The target is a DUF985 domain-containing protein from Actinomycetes, and the sequence used here may be just one domain of it. Its binding site is a patch of strands and loops where aromatic rings and prolines lie among polar and charged side chains.

Target sequence: MTGIRRPATAEALDLQPHPEGGWYRETWRGEVTFRPPGYDGERATATAIYFLLTPGEESRWHVVRSAELWLWHGGGPLRLLLGGDGEQPDTRNPTELVLGTDLAAGQRPQAVVPPGVWQAARPAGDGEALVSCVVSPGFDFTDFRLLPEGNNGKAGNE

Starting design, an 81-residue minibinder: NKIFRRVIKRLREIVEESKQLMKDHNYVSEQYDRFLEDLEKLINVFEAAEDLEKAENLLEYLKAFKEAVEKMMAIVEAERQ

The predicted pose of the binder on its target:
């Protein structure tokens, strides 16, 4: 892989590839923990990451039990897709939000993905987009699900 | 249950492969180490509960995690050249 390297923003902020796509680093995990109702154990009060998407990258469809706040910081606008709260995301007609600062065009610098709502994201323009994502109650893998690649709903012939 | 045992075995294989990739490249990441620790705990919980559905969902995540590790290792090797 000659010539592969991190985007300049990812190198400057020491971001790593994220399993859902893009580049990230956890920047904060609240030291206060609690047992939120409906969760299977302790959680931090919140967790936060930097998250970077460059042109051609995406955040794959995923869902989190907790609410997730997206905070736009810079670069180009980011398209955030909401796919409803079903067992599978509505990938054909998602609700679309654009994160950025062009308020006259309907962009907003922050958005909240409600608990249990499928989400995906990609740059809306030709440039990279840098955000923070804050999850509260804090992120835990038992609260997270990634949409499988391909249509893996087929079991074998049985 | 053979299917369940095969899924659990695959989960553990992917965890070990991811660890070995980082070790082979002398790469240290607190974030990836925490991911692997948490994932190992989840595998043990799902195995004890015999929860096939959750184990299969975790398999998809672990595949994506290993792909992220592979991408980082390719970057590390390119930077060392």
């Amino acid at each position: 892989m000659t010539g592969i390297r991190r985007p300049a923003t990812a190198e400057a902020l020491d971001l790593q590839p994220h399993p859902e796509g893009g580049w990230y680093r956890e920047t904060w995990r609240g030291e206060v923990t609690f047992r939120p109702p409906g969760y299977d154990g302790e959680r931090a009060t919140a967790t936060a990451i930097y998250f970077l998407l460059t042109p051609g990258e995406e955040s794959r469809w995923h869902v989190v039990r907790s609410a997730e706040l997206w905070l736009w910081h810079g670069g180009g606008p980011l398209r955030l897709l909401l796919g409803g709260d079903g067992e599978q995301p509505d990938t054909r007609n998602p609700t679309e939000l654009v994160l950025g600062t062009d308020l006259a065009a309907g962009q907003r610098p922050q958005a909240v993905v409600p608990p249990g709502v499928w989400q995906a994201a990609r740059p809306a323009g030709d440039g990279e987009a840098l955000v923070s994502c804050v999850v509260s109650p804090g992120f835990d893998f038992t609260d997270f699900r990634l949409l499988p690649e391909g249509n893996n709903g087929k079991a074998g012939n049985e | 249950n053979k299917i369940f045992r095969r899924v659990i075995k695959r989960l553990r294989e992917i965890v070990e492969e991811s660890k070995q990739l980082m070790k082979d490249h002398n790469y240290v990441s607190e974030q990836y180490d925490r991911f692997l620790e948490d994932l190992e705990k989840l595998i043990n919980v799902f195995e004890a509960a015999e929860d096939l559905e959750k184990a299969e969902n975790l398999l998809e995540y672990l595949k994506a995690f290993k792909e992220a590790v592979e991408k980082m290792m390719a970057i590390v090797e390119a930077e060392r050249q």

The binder meets the site with its second and third helices and a loop, covering target residues that include Gln16, Pro17, Pro19, Tyr24 and Phe141. Each variant makes one replacement in the reference, meaning the best design so far, and is ranked against it. All structures and outcomes here are computed predictions, not laboratory measurements.

## Variant 1: Tyr32Gly

Tyr32, in the binder's second helix, rests against target Gln16 and hydrogen-bonds to the backbone of target Pro17. If the reference acquires Tyr32Gly, which way does predicted binding move?

Result: Downward, most likely, so the starting design remains the reference. Gly32 makes no lasting target contact, and nearby binder residues Ser29 and Gln31 lose contacts too, although binder Asn57 gains one with target Arg145. The ring probably steadies this part of the interface, and glycine may also loosen the helix.

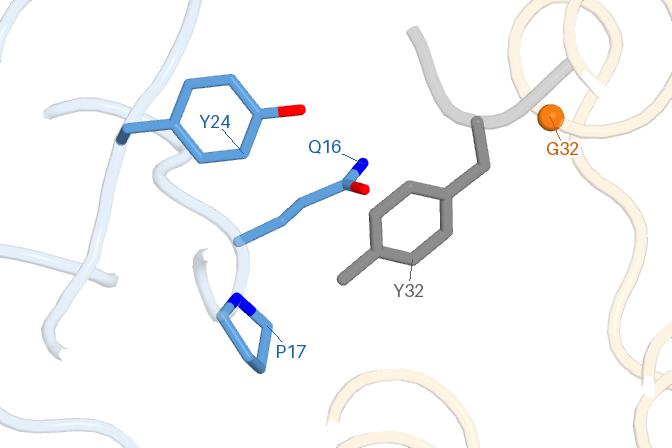
Tyr32Gly near target Gln16, Pro17 and Tyr24, with the old side chain in gray, the new residue in orange and target residues in blue. Each close-up shows one of several predicted models, with close polar atoms joined by dashes; a bond that most other predictions lack is treated as absent in the text.

## Variant 2: Met72Glu

Met72, in the binder's third helix, lies against target Arg6 and Pro17. Does Met72Glu compromise predicted binding?

Result: No, it is an improvement, and this variant becomes the reference. Glu72 keeps the Pro17 contact and forms a salt bridge with Arg6. Glutamate likely suits the spot because its carbon stem can still pack while its negative tip pairs with the arginine.

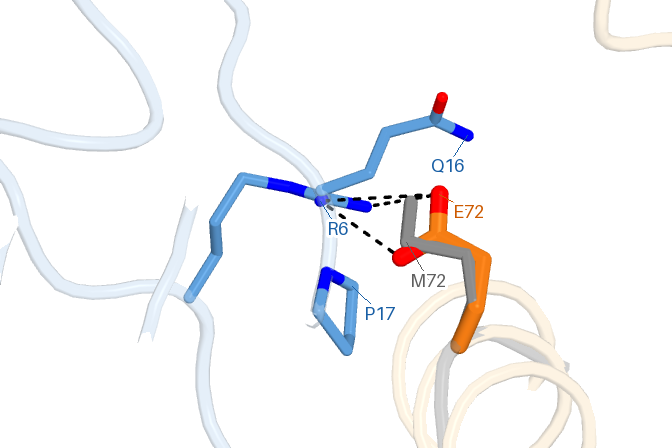
Met72Glu beside target Arg6, Gln16 and Pro17.

## Variant 3: Glu72Gln

Binder Glu72 now pairs with target Arg6 and touches Pro17. Would passing over Glu72Gln mean missing a better predicted binder?

Result: No, predicted binding declines, and Glu72 stays. Gln72 still touches Pro17, but the salt bridge is gone. Since glutamine is nearly the same shape as glutamate but neutral, charge appears to be what matters here.

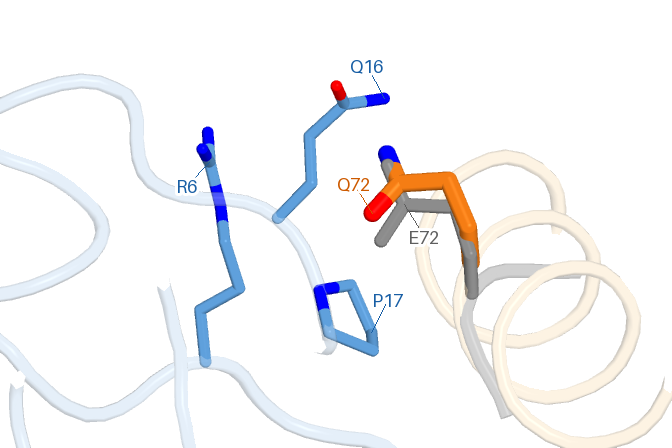
Glu72Gln with target Arg6, Gln16 and Pro17.

## Variant 4: Ala74Ile

Ala74, in the binder's third helix, only grazes target Ile4. Where does Ala74Ile take modelled binding?

Result: Probably nowhere, and the reference is unchanged. Ile74 just brushes target Thr2. Trading one faint contact for another seems to give the larger hydrophobic side chain little to do.

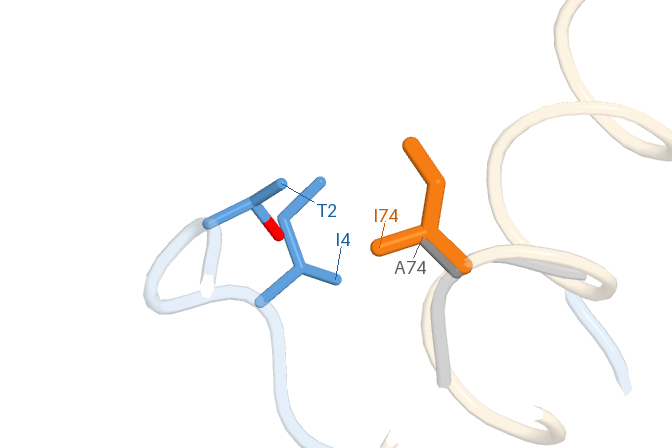
Ala74Ile near target Thr2 and Ile4.

## Variant 5: Ser29Tyr

Ser29, in the binder loop before the second helix, hydrogen-bonds to target Gln16. Is Ser29Tyr expected to weaken binding?

Result: Yes, by a large margin, so Ser29 stays. The binder can no longer be placed reliably on the target, which leaves no new contacts to interpret. One possibility is that the bulky ring cannot fit where serine makes its close hydrogen bond.

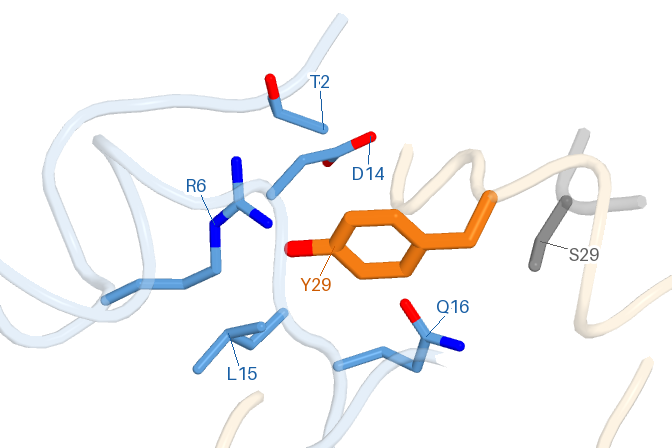
Ser29Tyr with target Thr2, Arg6, Asp14, Leu15 and Gln16.

## Variant 6: Ala78Leu

Ala78, near the end of the binder's third helix, has a glancing contact with target Ile4. Would skipping Ala78Leu cost us a stronger predicted binder?

Result: No, it is predicted to bind about the same, and the reference holds. Leu78 settles against target Gly3, which has no side chain and probably offers little surface to bury.

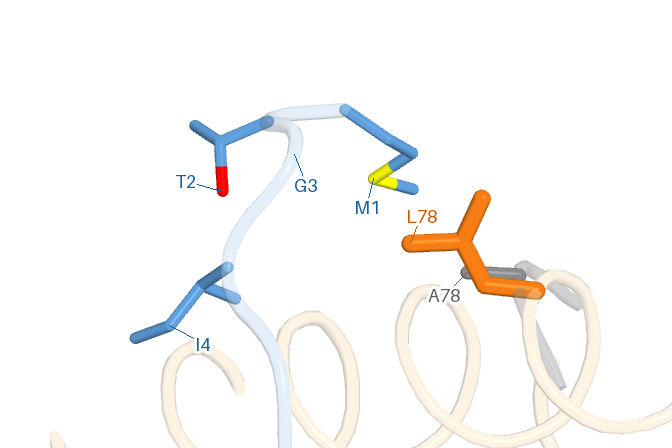
Ala78Leu near target Met1, Thr2, Gly3 and Ile4.

## Variant 7: Ala78Tyr

The reference still has Ala78, just within reach of target Ile4. With Ala78Tyr, which direction does computed binding take?

Result: It most likely stays flat, so alanine remains. Tyr78 lies against target Arg5 and hydrogen-bonds to it, while binder Lys71 loses its contact with target Ile4. These changes may cancel, but with leucine also neutral, this position may simply contribute little.

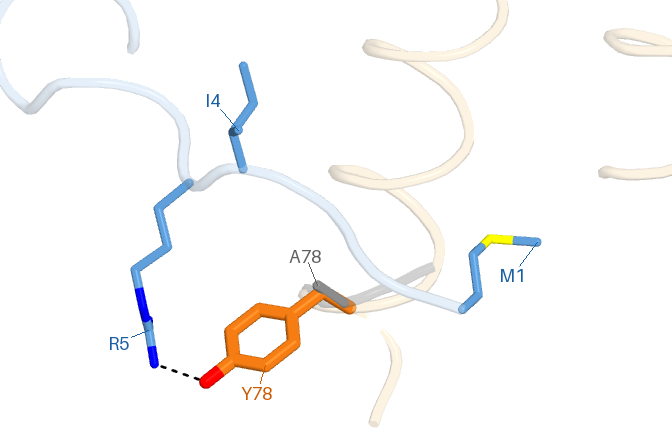
Ala78Tyr near target Met1, Ile4 and Arg5.

## Variant 8: Phe35Asp

Phe35, in the binder's second helix, leans on target Phe141. Does Phe35Asp hurt predicted binding relative to the reference?

Result: No, it improves it, and Asp35 joins Glu72 in the new reference. Asp35 still touches Phe141 and adds a hydrogen bond to target Tyr24, although binder Gln31 loses one to target Gln16. The likely explanation is that a carboxylate makes a good partner for the tyrosine hydroxyl, a role phenylalanine cannot fill. Even an aromatic patch can have polar groups to satisfy.

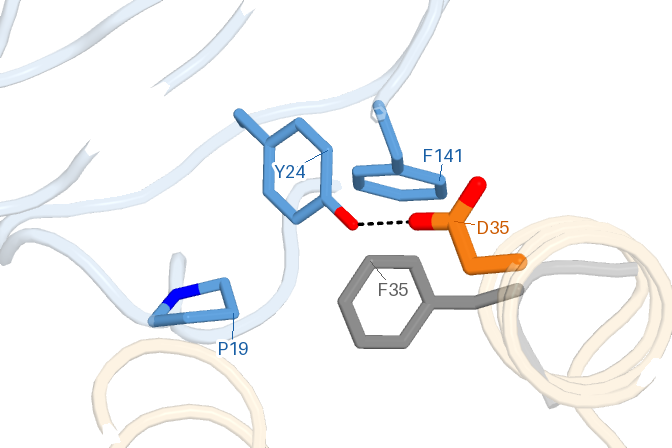
Phe35Asp among target Pro19, Tyr24 and Phe141.

## Variant 9: Tyr61Met

Tyr61, in the binder's third helix, nestles against target Pro19, Phe141 and Phe144. If we drop Tyr61Met, do we miss a predicted gain?

Result: No, modelled binding is about the same, and Tyr61 stays. Met61 reaches the same target residues, suggesting that this patch needs hydrophobic cover but not necessarily a ring.

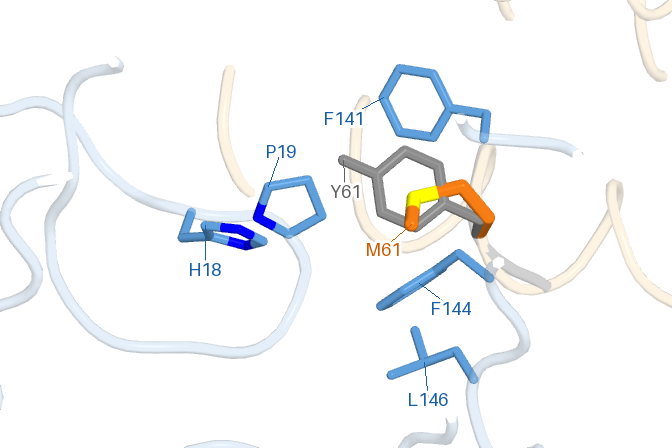
Tyr61Met with target His18, Pro19, Phe141, Phe144 and Leu146.

## Variant 10: Glu60Lys

Glu60, also in the binder's third helix, sits against target Pro148. Suppose the reference takes on Glu60Lys: which way does predicted binding go?

Result: Most likely down, so Glu60 is kept. Lys60 touches Pro148 too, so the contacts do not explain the decline. The reversed charge may be less suitable here, though that is only a guess.

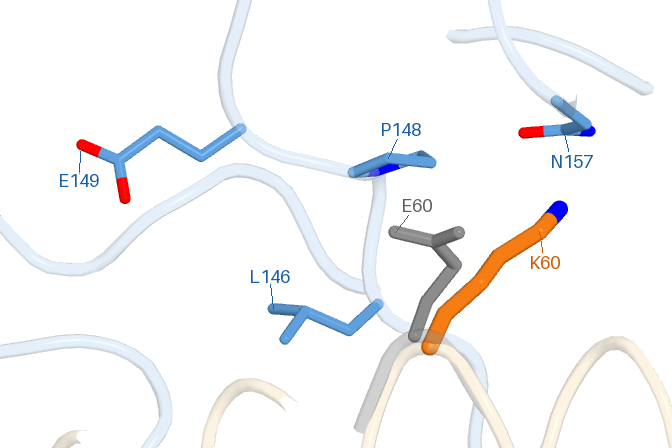
Glu60Lys near target Leu146, Pro148, Glu149 and Asn157.

## Variant 11: Leu42Ala

Leu42, in the binder's second helix, contacts target Phe141 and Thr142. Does Leu42Ala set modelled binding back?

Result: No, it ranks better, and Ala42 is carried forward with Asp35 and Glu72. Ala42 touches only Phe141, but contacts shift elsewhere. Binder Asp38 gains a salt bridge with target Arg29, and binder Gln31 and Tyr32 meet target Arg25 and Tyr24, respectively.

Binder Tyr27 loses its hydrogen bond to target Gln16, while binder Glu67 is no longer close to the like-charged target Glu149. The smaller side chain may let the helix settle into a better overall fit.

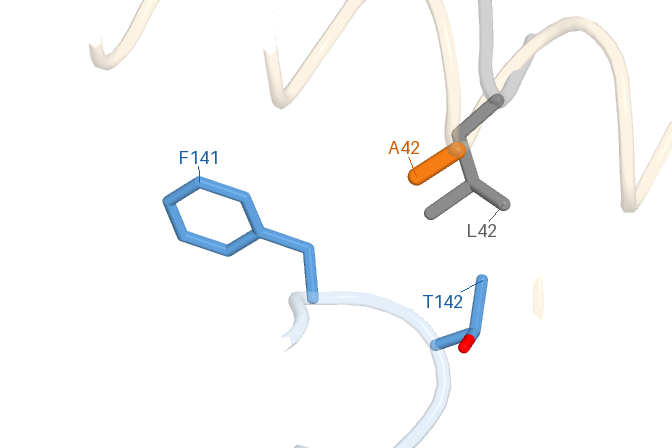
Leu42Ala beside target Phe141 and Thr142.

## Variant 12: Tyr61Leu

In this reference, binder Tyr61 still covers target Pro19, Phe141 and Phe144. Would leaving out Tyr61Leu mean overlooking a better predicted binder?

Result: No, the two rank about equally, and tyrosine remains. Leu61 covers the same patch, as methionine does, which again points to hydrophobic bulk as the requirement. Binder Asp38 loses its salt bridge and binder Ala42 its Phe141 contact, perhaps offset by binder Arg34 no longer sitting near the positive target Arg29.

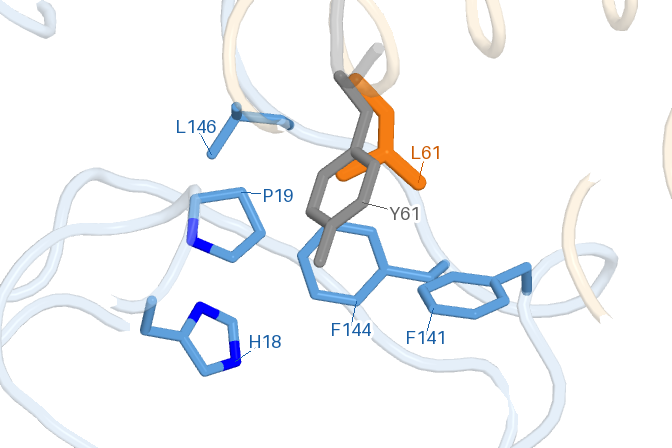
Tyr61Leu with target His18, Pro19, Phe141, Phe144 and Leu146.

## Variant 13: Val28Lys

Val28, in the binder's loop, has no consistent contact with the target. How does expected binding shift with Val28Lys?

Result: Probably not at all, and the reference stands. Lys28 finds no steady partner either, which likely explains why the added charge makes little difference.

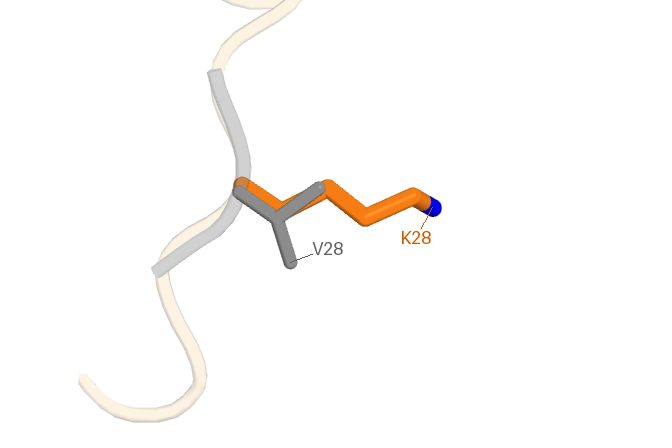
Val28Lys, with no target residue close enough to be drawn.

## Variant 14: Arg34His

Arg34, in the binder's second helix, forms a salt bridge with target Glu26 but also lies near target Arg29. Does Arg34His compromise predicted binding?

Result: No, it matches the reference, which keeps Arg34. His34 makes no persistent target contact. An attraction and a repulsion disappear together, and their effects may roughly cancel.

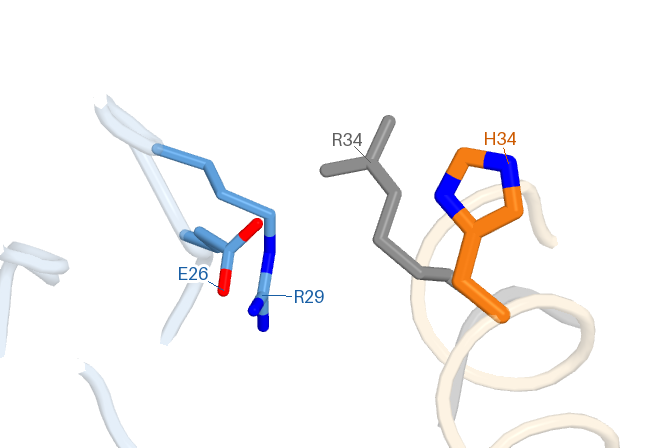
Arg34His near target Glu26 and Arg29.

## Variant 15: Ala64Gln

Ala64, in the binder's third helix, rests on target Pro19. Would setting Ala64Gln aside forfeit a predicted improvement?

Result: No, computed binding is much the same, so Ala64 stays. Gln64 keeps the Pro19 contact and hydrogen-bonds to target Arg60. That bond may only repay the cost of ordering a flexible side chain and separating it from water.

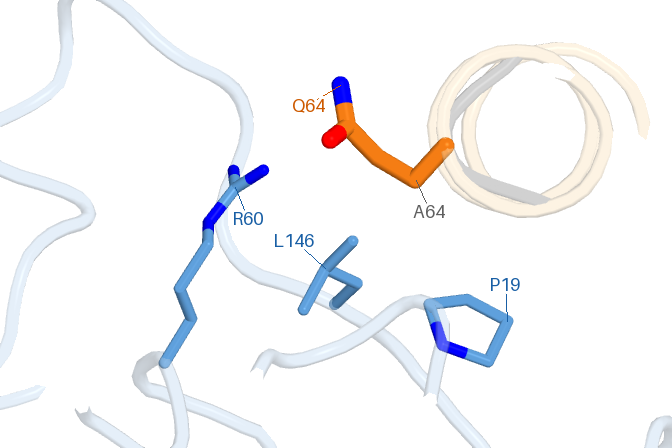
Ala64Gln with target Pro19, Arg60 and Leu146.

## Variant 16: Arg34Gln

Binder Arg34 still pairs with target Glu26, close to target Arg29. If the reference acquires Arg34Gln, where does predicted binding head?

Result: It probably stays level, and the reference is unchanged. Like histidine, Gln34 has no stable target contact, supporting the idea that arginine brings little net benefit here.

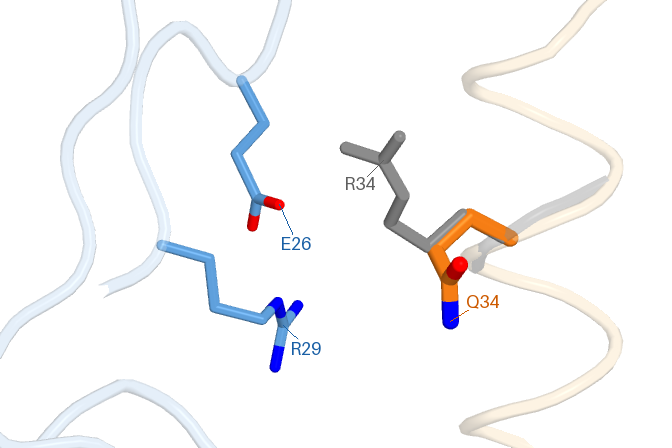
Arg34Gln near target Glu26 and Arg29.

## The resulting design

The best design overall is variant 11, which combines Phe35Asp, Leu42Ala and Met72Glu. It ranks far above the starting design, and its interface is predicted with confidence.

Final sequence: NKIFRRVIKRLREIVEESKQLMKDHNYVSEQYDRDLEDLEKAINVFEAAEDLEKAENLLEYLKAFKEAVEKEMAIVEAERQ

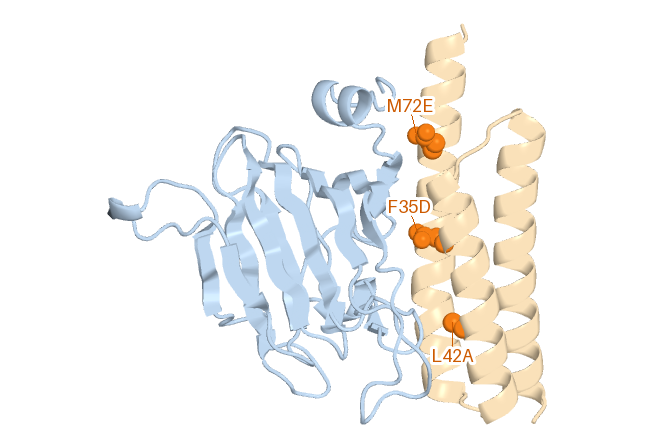
The whole final complex, with the target in pale blue, the binder in pale orange and the side chains that differ from the start as orange spheres.

## What this target wants from a binder

The predictions favor hydrophobic cover over target Pro19, Phe141 and Phe144. Binder position 61 spans this patch, with tyrosine, methionine and leucine serving about equally, and binder Leu39, Ala64, Phe65 and Ala68 add packing around it. At binder position 42, small alanine is preferred to leucine.

They also favor well-matched polar groups on the binder: a negative charge at 72 for target Arg6, aspartate at 35 to accept a hydrogen bond from target Tyr24, and a small Ser29 alongside Tyr32 at target Gln16.

The binder changes to avoid, according to the predictions, are a bulky ring at 29 above all, then glycine at 32, lysine at 60 and loss of the charge at 72. Binder positions 28, 34, 64, 74 and 78 tolerate the replacements tried without benefiting, so an extra contact alone is no guarantee of stronger predicted binding.